# Antibody variants against a Pseudomonas syringae TUDOR domain protein

The target was the hypervirulence associated protein TUDOR domain-containing protein of the Pseudomonas syringae group.

Target sequence, possibly a single domain of the protein: MTTAFKVGDAVRWNSEAGEIHGKVTKVHVKDVEFMGKQRPASKDEPQFEVKSDKTGHLAMHHAEALKRA

Starting antibody Fv, with heavy (HC) and light (LC) chains each numbered sequentially: VH: EVQLVESGGGLVQPGGSLRLSCAASGFTLSDGITNWVRQAPGKGLEWVGEIIISTLYETTHYAESVKGRFTISRDDSKNSLYLQMNSLKTEDTAVYYCARRPLRRGLKRIPGYNKAPWGQGTTVTVSS VL: DIVMTQTPLSLSVTPGQPASISCKSSQSVVHSKGFNHLNWVLQKPGQSPQRLIYEASNRDSGVPDRFSGSGSGTDFTLKISRVEAEDVGVYYCMQDYGDNTFGQGTKLEIK

A model of the two together, with the target as the first chain:
Amino acid sequence: MTTAFKVGDAVRWNSEAGEIHGKVTKVHVKDVEFMGKQRPASKDEPQFEVKSDKTGHLAMHHAEALKRA
Amino acid sequence: EVQLVESGGGLVQPGGSLRLSCAASGFTLSDGITNWVRQAPGKGLEWVGEIIISTLYETTHYAESVKGRFTISRDDSKNSLYLQMNSLKTEDTAVYYCARRPLRRGLKRIPGYNKAPWGQGTTVTVSS
Amino acid sequence: DIVMTQTPLSLSVTPGQPASISCKSSQSVVHSKGFNHLNWVLQKPGQSPQRLIYEASNRDSGVPDRFSGSGSGTDFTLKISRVEAEDVGVYYCMQDYGDNTFGQGTKLEIK
Repeated sequence: MTTAFKVGDAVRWNSEAGEIHGKVTKVHVKDVEFMGKQRPASKDEPQFEVKSDKTGHLAMHHAEALKRA
Repeated sequence: EVQLVESGGGLVQPGGSLRLSCAASGFTLSDGITNWVRQAPGKGLEWVGEIIISTLYETTHYAESVKGRFTISRDDSKNSLYLQMNSLKTEDTAVYYCARRPLRRGLKRIPGYNKAPWGQGTTVTVSS
Repeated sequence: DIVMTQTPLSLSVTPGQPASISCKSSQSVVHSKGFNHLNWVLQKPGQSPQRLIYEASNRDSGVPDRFSGSGSGTDFTLKISRVEAEDVGVYYCMQDYGDNTFGQGTKLEIK
């Protein structure tokens, strides 16, 4: 049974360099500016801010792009 | 029919604690937003906090006036939410309601998807 | 926080006449996909609140069509085309774009 993502959860996602492992750092539930771009988000369709374990680089993804580690 | 019932209100001294319950029947609390809203005697409605529960995520948010003192939690086995109120102040005296709306996630609307029941309220009095 | 300002705060209406309540937000409550996160809530005397309108203009189930909501962005209006005795109570606008906030309420009375 899949549980909901929470801040602190270990996750993985795909990049051009391959699969990245990291953690959820924020759950955005309203429109947000992220790295100079406007990113739509709502309580109904959130976006997840994630941080790479290796590099500390931040990214933002919808839930469908994330998998549990 | 869908219903929310609050309980746990009472008289408490300043600095004290109370735990309110919000029990749901006729639906599950999963996949929705539940708010705590209060109304001081003779005053308007004031949002206290929310818990958002979905298959994608779960999070809580609180009004600045209660942040750090109040905590929302859930007990799925009882289909209930709790509002833990610590360090109570006389300004926290109010009727406390829980109220719900379902989440909408790209799905077409169906009858009843925006049902937003409110409970009957439970009274908290903070007084010496 | 987004401040919601209602006008008037009190309204006395002859039965059968129209009523109009204004709600203005301190910042936009419209989502980038065009949804207005603006709700109207009625609290009748001695009762719990109940939602009347969601997304600025959609009536909840069972709400009579004499109630209508309009507006976008920061300026919103609730209109009752013909006020009836059962409509007495306090009307609140509420935004749920961010952390929720309510307007001060508008008390509707019958003359």

All structures and changes in binding described here were predicted by computation, not measured.

## HC Leu56 to Tyr

Changing HC Leu56 to Tyr in CDR-H2 was predicted to be neutral, so the starting design remained the parent. The leucine made a backbone-to-backbone hydrogen bond with target Phe5 and rested against target Ala63. Tyrosine kept both and also reached Glu64 in the same target helix. The position apparently had room for a ring but gained little from it.

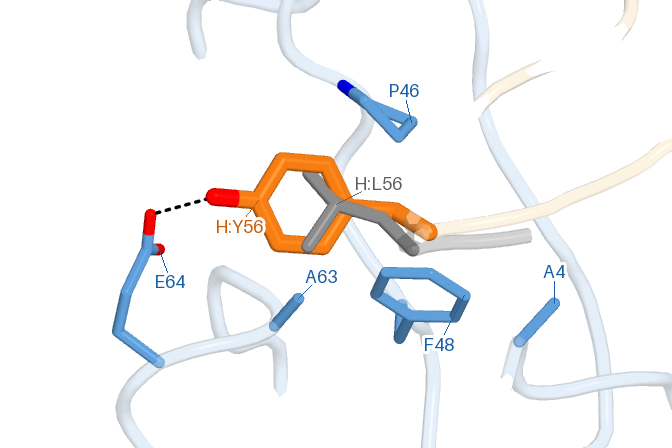
HC Leu56 (gray) to Tyr (orange), with target Ala4, Pro46, Phe48, Ala63 and Glu64 in blue. Throughout, dashed lines are the polar contacts of just the one model drawn; a bond that most other predictions lack is treated as absent in the text.

## LC Gly98 to Tyr

The LC Gly98 to Tyr mutant was predicted to bind worse. This CDR-L3 glycine hydrogen bonded to target Lys43 through its backbone. The tyrosine could not be placed reliably, so crowding or strain in the loop was only a possible explanation.

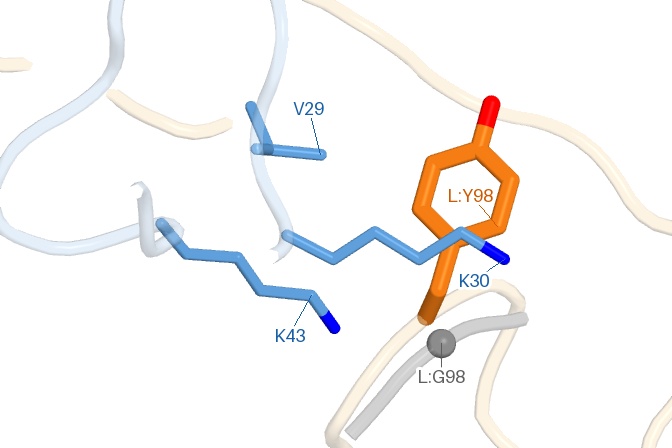
LC Gly98 to Tyr, with target Val29, Lys30 and Lys43.

## HC Tyr57 to Asp

With HC Tyr57 changed to Asp in CDR-H2, predicted binding was far weaker. The tyrosine covered a hydrophobic patch formed by target Val27, Val29, Pro46 and Phe48, and hydrogen bonded to the backbone of target Lys43. The aspartate's position was uncertain, but a short, charged side chain would be a poor cover for that surface and costly to remove from water.

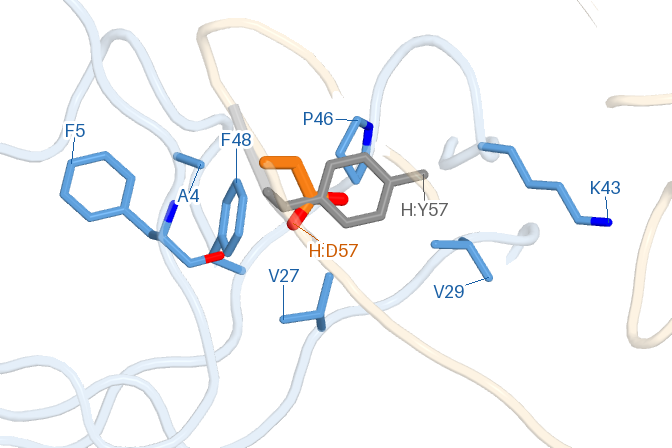
HC Tyr57 to Asp, with target residues including Val27, Val29, Lys43, Pro46 and Phe48.

## HC Arg104 to Ile

Replacing HC Arg104 with Ile in CDR-H3 was expected neither to help nor to hurt. The backbone hydrogen bond to target Asp44 survived, while the arginine's packing against that residue disappeared, as did the bond from the HC Gly106 backbone to target Glu45. The arginine side chain therefore seemed dispensable despite its acidic neighbours. The parent stayed unchanged.

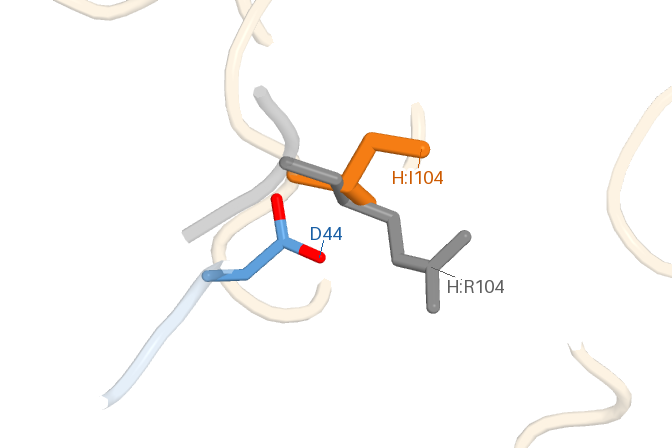
HC Arg104 to Ile, beside target Asp44.

## HC Leu107 to Gly

HC Leu107 to Gly, also in CDR-H3, was predicted to be beneficial, and this mutant became the parent. The leucine had no persistent contact with the target, and glycine only grazed target Glu45. Elsewhere, HC Thr59 settled against target Val27, and HC Gly106 lost its backbone hydrogen bond to target Glu45. The benefit was probably indirect, perhaps because glycine let the loop adopt a more comfortable shape.

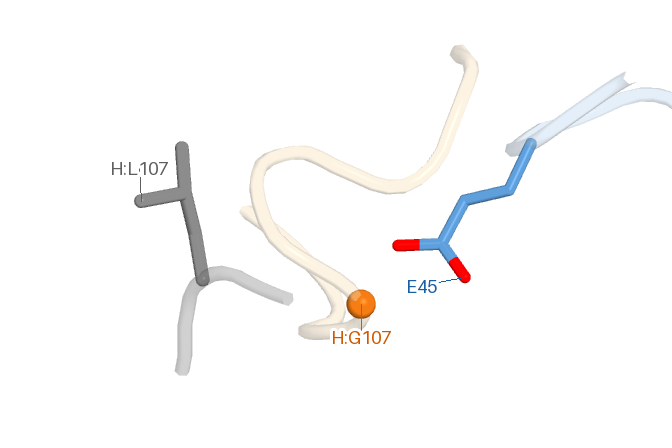
HC Leu107 to Gly near target Glu45, with the old binder superimposed on the new pose.

## LC Asn100 to Asp

Changing LC Asn100 to Asp in CDR-L3 was expected to hurt. Its hydrogen bond to target Lys43 became a salt bridge, but that lysine already paired with HC Glu50, and another carboxylate may have concentrated too much negative charge there. HC Glu50 stopped packing against the lysine, and HC Thr59 left target Val27. HC Tyr57 exchanged its hydrogen bond to the target Asp44 backbone for packing against target Val27, Val29 and Lys43.

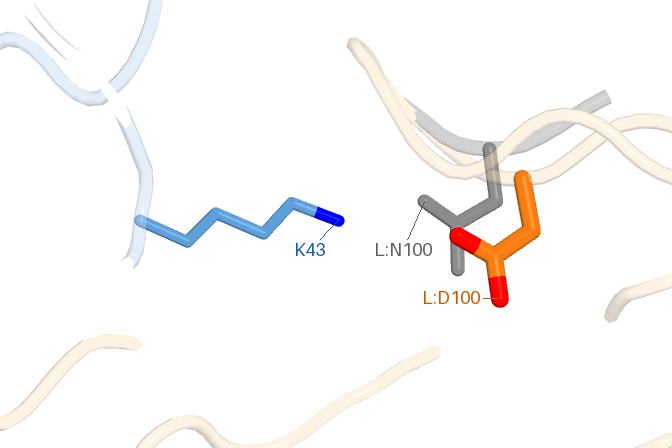
LC Asn100 to Asp, beside target Lys43.

## LC Gly98 to Tyr with HC Gly107 present

On the parent carrying HC Gly107, LC Gly98 to Tyr again weakened predicted binding. This time the tyrosine could be placed: it kept the backbone hydrogen bond to target Lys43 and lay against target Val29 and Lys30. Those added contacts did not explain the loss, which may have reflected a loop shape better suited to glycine.

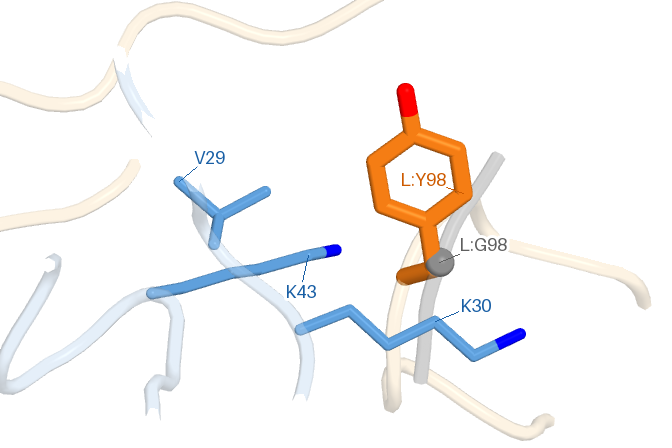
LC Gly98 to Tyr, alongside target Val29, Lys30 and Lys43.

## HC Ile52 to Trp

The HC Ile52 to Trp mutant was predicted to bind far worse. In the parent, this CDR-H2 isoleucine lay against target Lys43, whereas no dependable arrangement emerged for tryptophan. Residues from both antibody chains surrounded that lysine, so the indole was plausibly too large for the space.

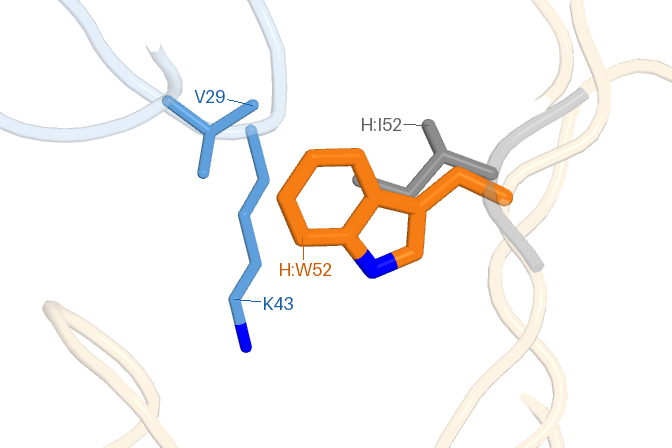
HC Ile52 to Trp, with target Val29 and Lys43.

## HC Ser54 to Lys

Predicted binding was weaker when HC Ser54 in CDR-H2 became Lys. Serine only brushed target Ala4, while lysine hydrogen bonded to the target Asp44 backbone, and LC His31 gained packing against target Asp31. However, HC Tyr57 lost its own bond to the target Asp44 backbone, and HC Glu58 lost its backbone bond with target Phe5 and its packing against target Lys6. The new contacts seemed to be worth less than those given up.

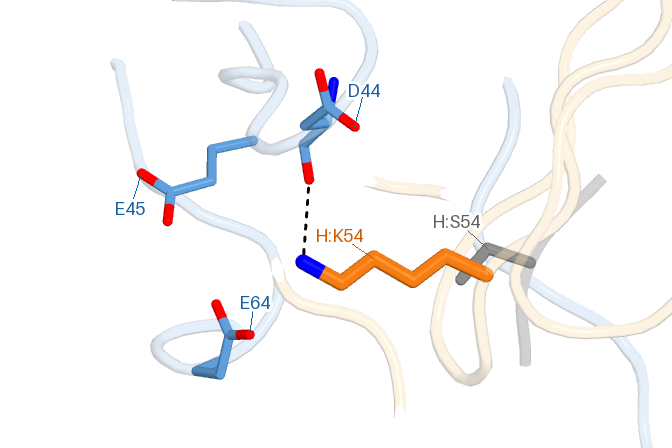
HC Ser54 to Lys, with target Asp44, Glu45 and Glu64.

## HC Ser54 to Pro

HC Ser54 to Pro was also predicted to be deleterious. Proline made no lasting target contact, and HC Tyr57 and Glu58 lost the same interactions as in the lysine mutant. New packing of HC Tyr57 against target Val27 and a restored bond from HC Gly106 to target Glu45 did not compensate. Such similar losses from very different side chains suggested that serine helped maintain the shape of CDR-H2.

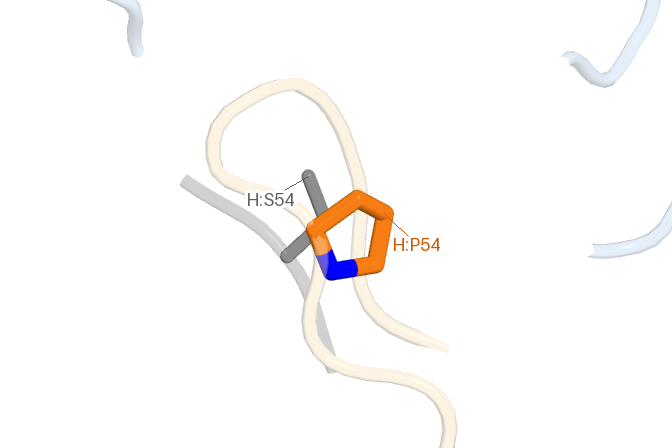
HC Ser54 to Pro, with no target residue near enough to show.

## HC Tyr57 to Leu

Substituting Leu for HC Tyr57 was expected to hurt. Leucine still met target Pro46 and Phe48 and added target Val27, but the hydrogen bonds to the backbone of target Lys43 and Asp44 were gone. HC Leu56 gained contact with target Pro46, while HC Glu58 lost target Phe5 and Lys6, and HC Glu50 no longer packed against target Lys43. The penalty was milder than aspartate's on the earlier parent, suggesting that hydrophobic contact supplied part of tyrosine's value.

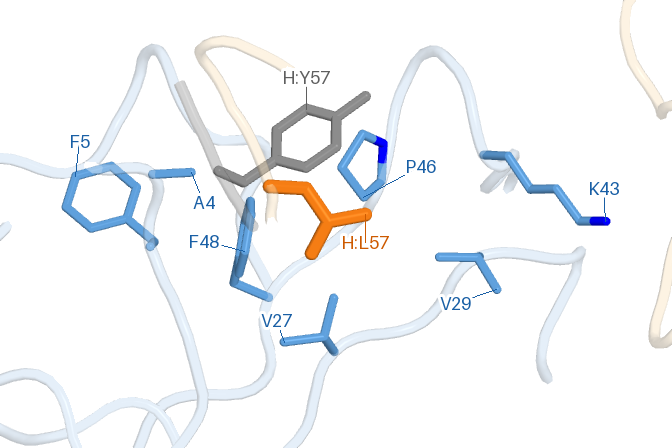
HC Tyr57 to Leu, with target residues including Phe5, Val27, Lys43, Pro46 and Phe48.

## HC Ile33 to Tyr

With HC Ile33 changed to Tyr in CDR-H1, the mutant was predicted to bind worse. Either side chain lay against target Lys43, but the surroundings differed. HC Glu50 lost its packing against that lysine, HC Thr59 left target Val27, and HC Tyr57 traded its bond to the target Asp44 backbone for contact with target Val27, Val29 and Lys43. LC Asn100 to Asp had produced the same pattern, hinting that the lysine's pocket was sensitive to both bulk and charge.

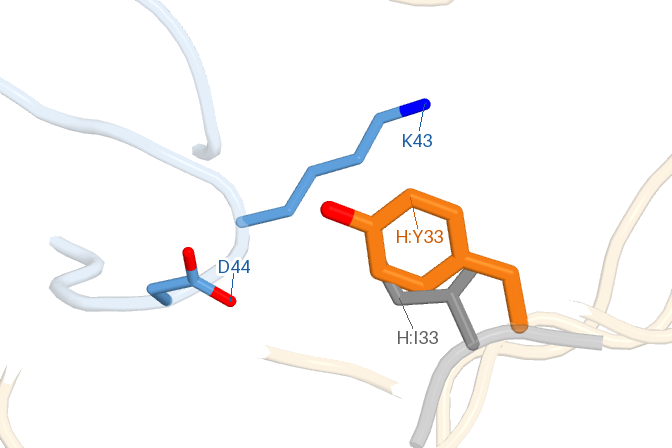
HC Ile33 to Tyr, with target Lys43 and Asp44.

## LC Gly98 to Ser

LC Gly98 to Ser gave weaker predicted binding. Serine retained the backbone hydrogen bond to target Lys43 and added a bond to target Lys30, while HC Tyr57 and Leu103 gained packing. Against that, HC Tyr57 lost its bond to target Asp44, HC Glu58 its bond to target Phe5, and HC Glu50 its packing against target Lys43. Since small and large replacements both fared worse, the position appeared to favor having no side chain.

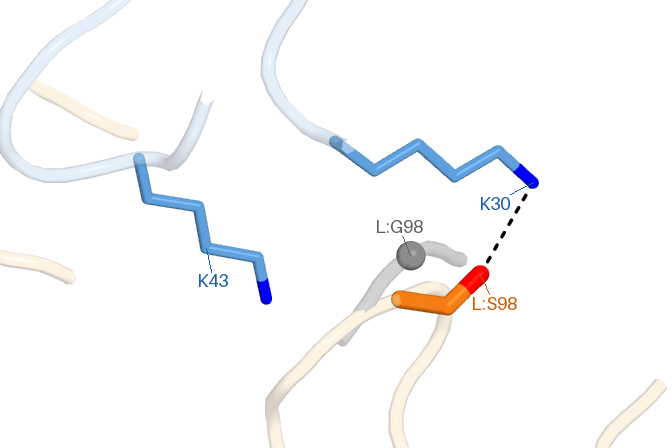
LC Gly98 to Ser, with target Lys30 and Lys43.

## LC His31 to Asp

Changing LC His31 to Asp in CDR-L1 was expected to help, and it was carried forward with HC Gly107. Histidine had hydrogen bonded to the target Ala41 backbone and rested against target Ala41 and Ser42. The new aspartate made only marginal contact with the target's own Asp31. The contacts did not account for the improvement, since interactions were lost and like charges ended up near each other.

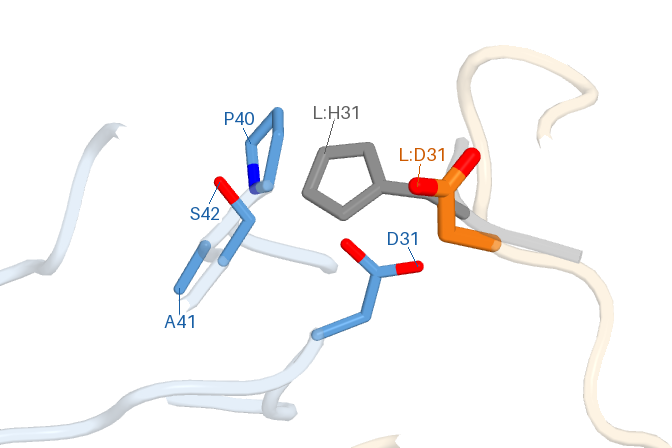
LC His31 to Asp, with target Asp31, Pro40, Ala41 and Ser42.

## LC Lys33 to Val

Predicted binding was about the same after LC Lys33 in CDR-L1 became Val. The lysine's salt bridge with target Glu45 disappeared, and valine found no stable contact in its place. Salt bridges can contribute little when water solvates the separated charges nearly as well, which may have applied here. The parent kept its lysine.

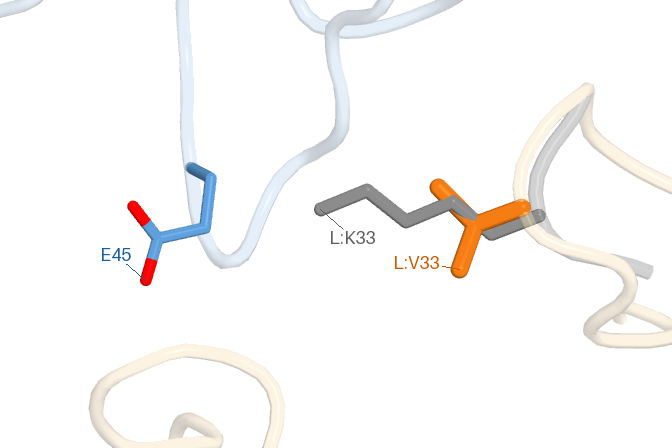
LC Lys33 to Val, with target Glu45.

## HC Gly106 to Tyr

HC Gly106 to Tyr in CDR-H3 was predicted to be neutral and was not retained. Both residues merely skimmed target Glu45. Unlike LC Gly98, this glycine seemed to lie where a large side chain could be accommodated without adding anything useful.

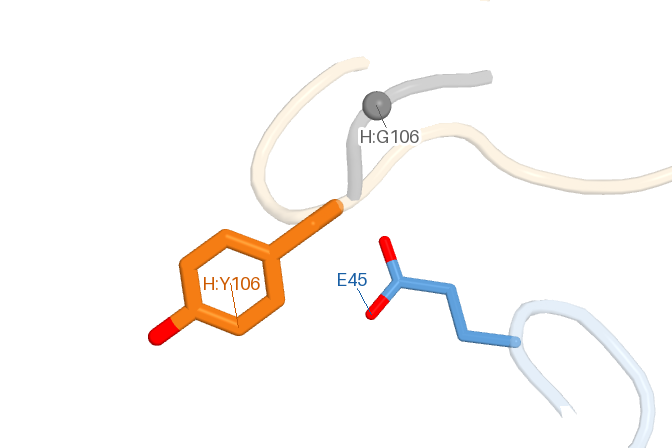
HC Gly106 to Tyr near target Glu45, with the old binder overlaid on the new pose.

## HC Leu103 to Pro

The HC Leu103 to Pro mutant was predicted to bind better and became the parent. This CDR-H3 leucine had packed against target Asp44, which proline scarcely reached. HC Ile52 gained contact with target Val29, and HC Tyr57 lost its hydrogen bond to the target Lys43 backbone. Proline restricts backbone rotation and may have steadied the loop between HC Arg101 and Arg104, both partners of target Asp44, although the contacts alone did not establish this.

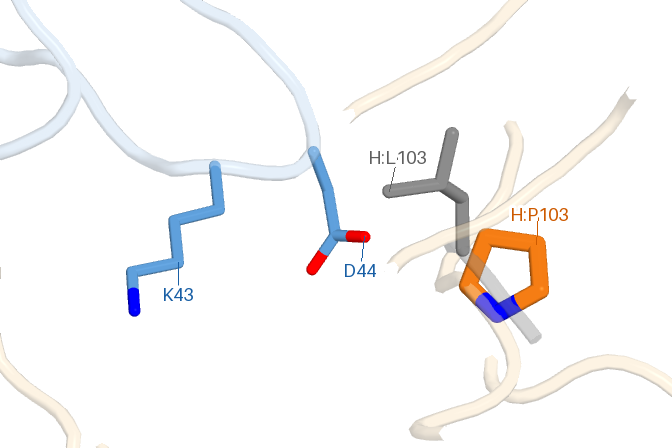
HC Leu103 to Pro, with target Lys43 and Asp44.

## HC Ile52 to Gln

Changing HC Ile52 to Gln was predicted to be strongly deleterious. Packing against target Val29 and Lys43 gave way to a hydrogen bond with that lysine's backbone, and the antibody shifted on the target. Hydrogen bonds were lost from HC Tyr57 to target Asp44, LC Ser32 to target Asp31, and LC Asp96 to target Lys43. Together with the tryptophan mutant, this suggested a need for a side chain both nonpolar and moderate in size.

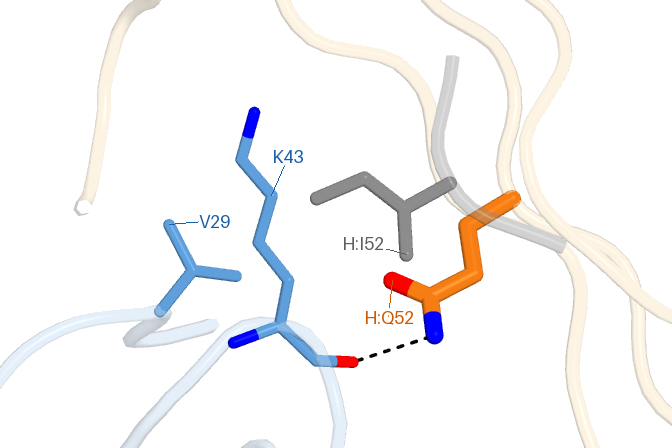
HC Ile52 to Gln, with target Val29 and Lys43.

## HC Leu103 to Pro, HC Leu107 to Gly and LC His31 to Asp together

The best design carried these three changes and was predicted to bind far better than the starting antibody, with moderate confidence in its modelled interface.

Final sequence: VH: EVQLVESGGGLVQPGGSLRLSCAASGFTLSDGITNWVRQAPGKGLEWVGEIIISTLYETTHYAESVKGRFTISRDDSKNSLYLQMNSLKTEDTAVYYCARRPPRRGGKRIPGYNKAPWGQGTTVTVSS VL: DIVMTQTPLSLSVTPGQPASISCKSSQSVVDSKGFNHLNWVLQKPGQSPQRLIYEASNRDSGVPDRFSGSGSGTDFTLKISRVEAEDVGVYYCMQDYGDNTFGQGTKLEIK

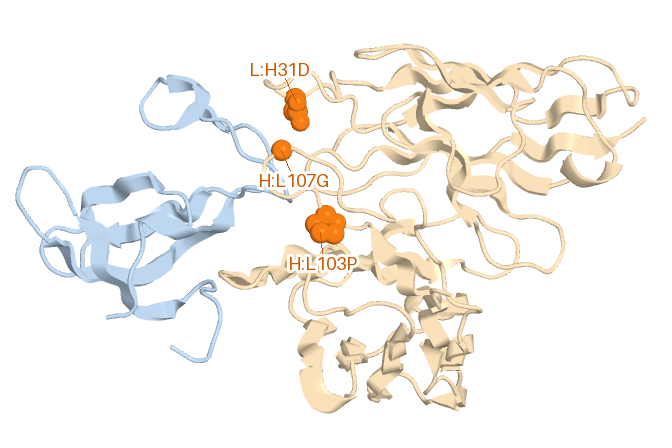
The final complex, with the target pale blue, the antibody pale orange and side chains that differ from the start as orange spheres.

## What the predictions favored

The modelled interface centred on target Lys43. HC Ile33 and Ile52 packed against it, HC Glu50 paired with its charge, and LC Asn100 and the backbones of LC Asp96 and Gly98 supplied hydrogen bonds. The predictions favored compact aliphatic side chains at HC 33 and 52, a neutral amide at LC 100 and glycine at LC 98. Next to this pocket they favored tyrosine at HC 57, able both to cover target Pro46 and Phe48 and to hydrogen bond to the target backbone, with serine at HC 54.

HC Arg101 formed a salt bridge with target Asp44, and LC Ser32 and Tyr97 hydrogen bonded to target Asp31, but these positions were never varied. HC 56 and 104, which bonded through their backbones, each tolerated the replacement tried, as did HC 106 and LC 33.

The predicted gains came from proline at HC 103, glycine at HC 107 and aspartate at LC 31, none of which made substantial target contact. Overall, the predictions favored adjusting such peripheral loop positions while avoiding extra bulk or charge around target Lys43, a polar residue at HC 52, and the loss of HC Tyr57, even where a change offered a new hydrogen bond or salt bridge.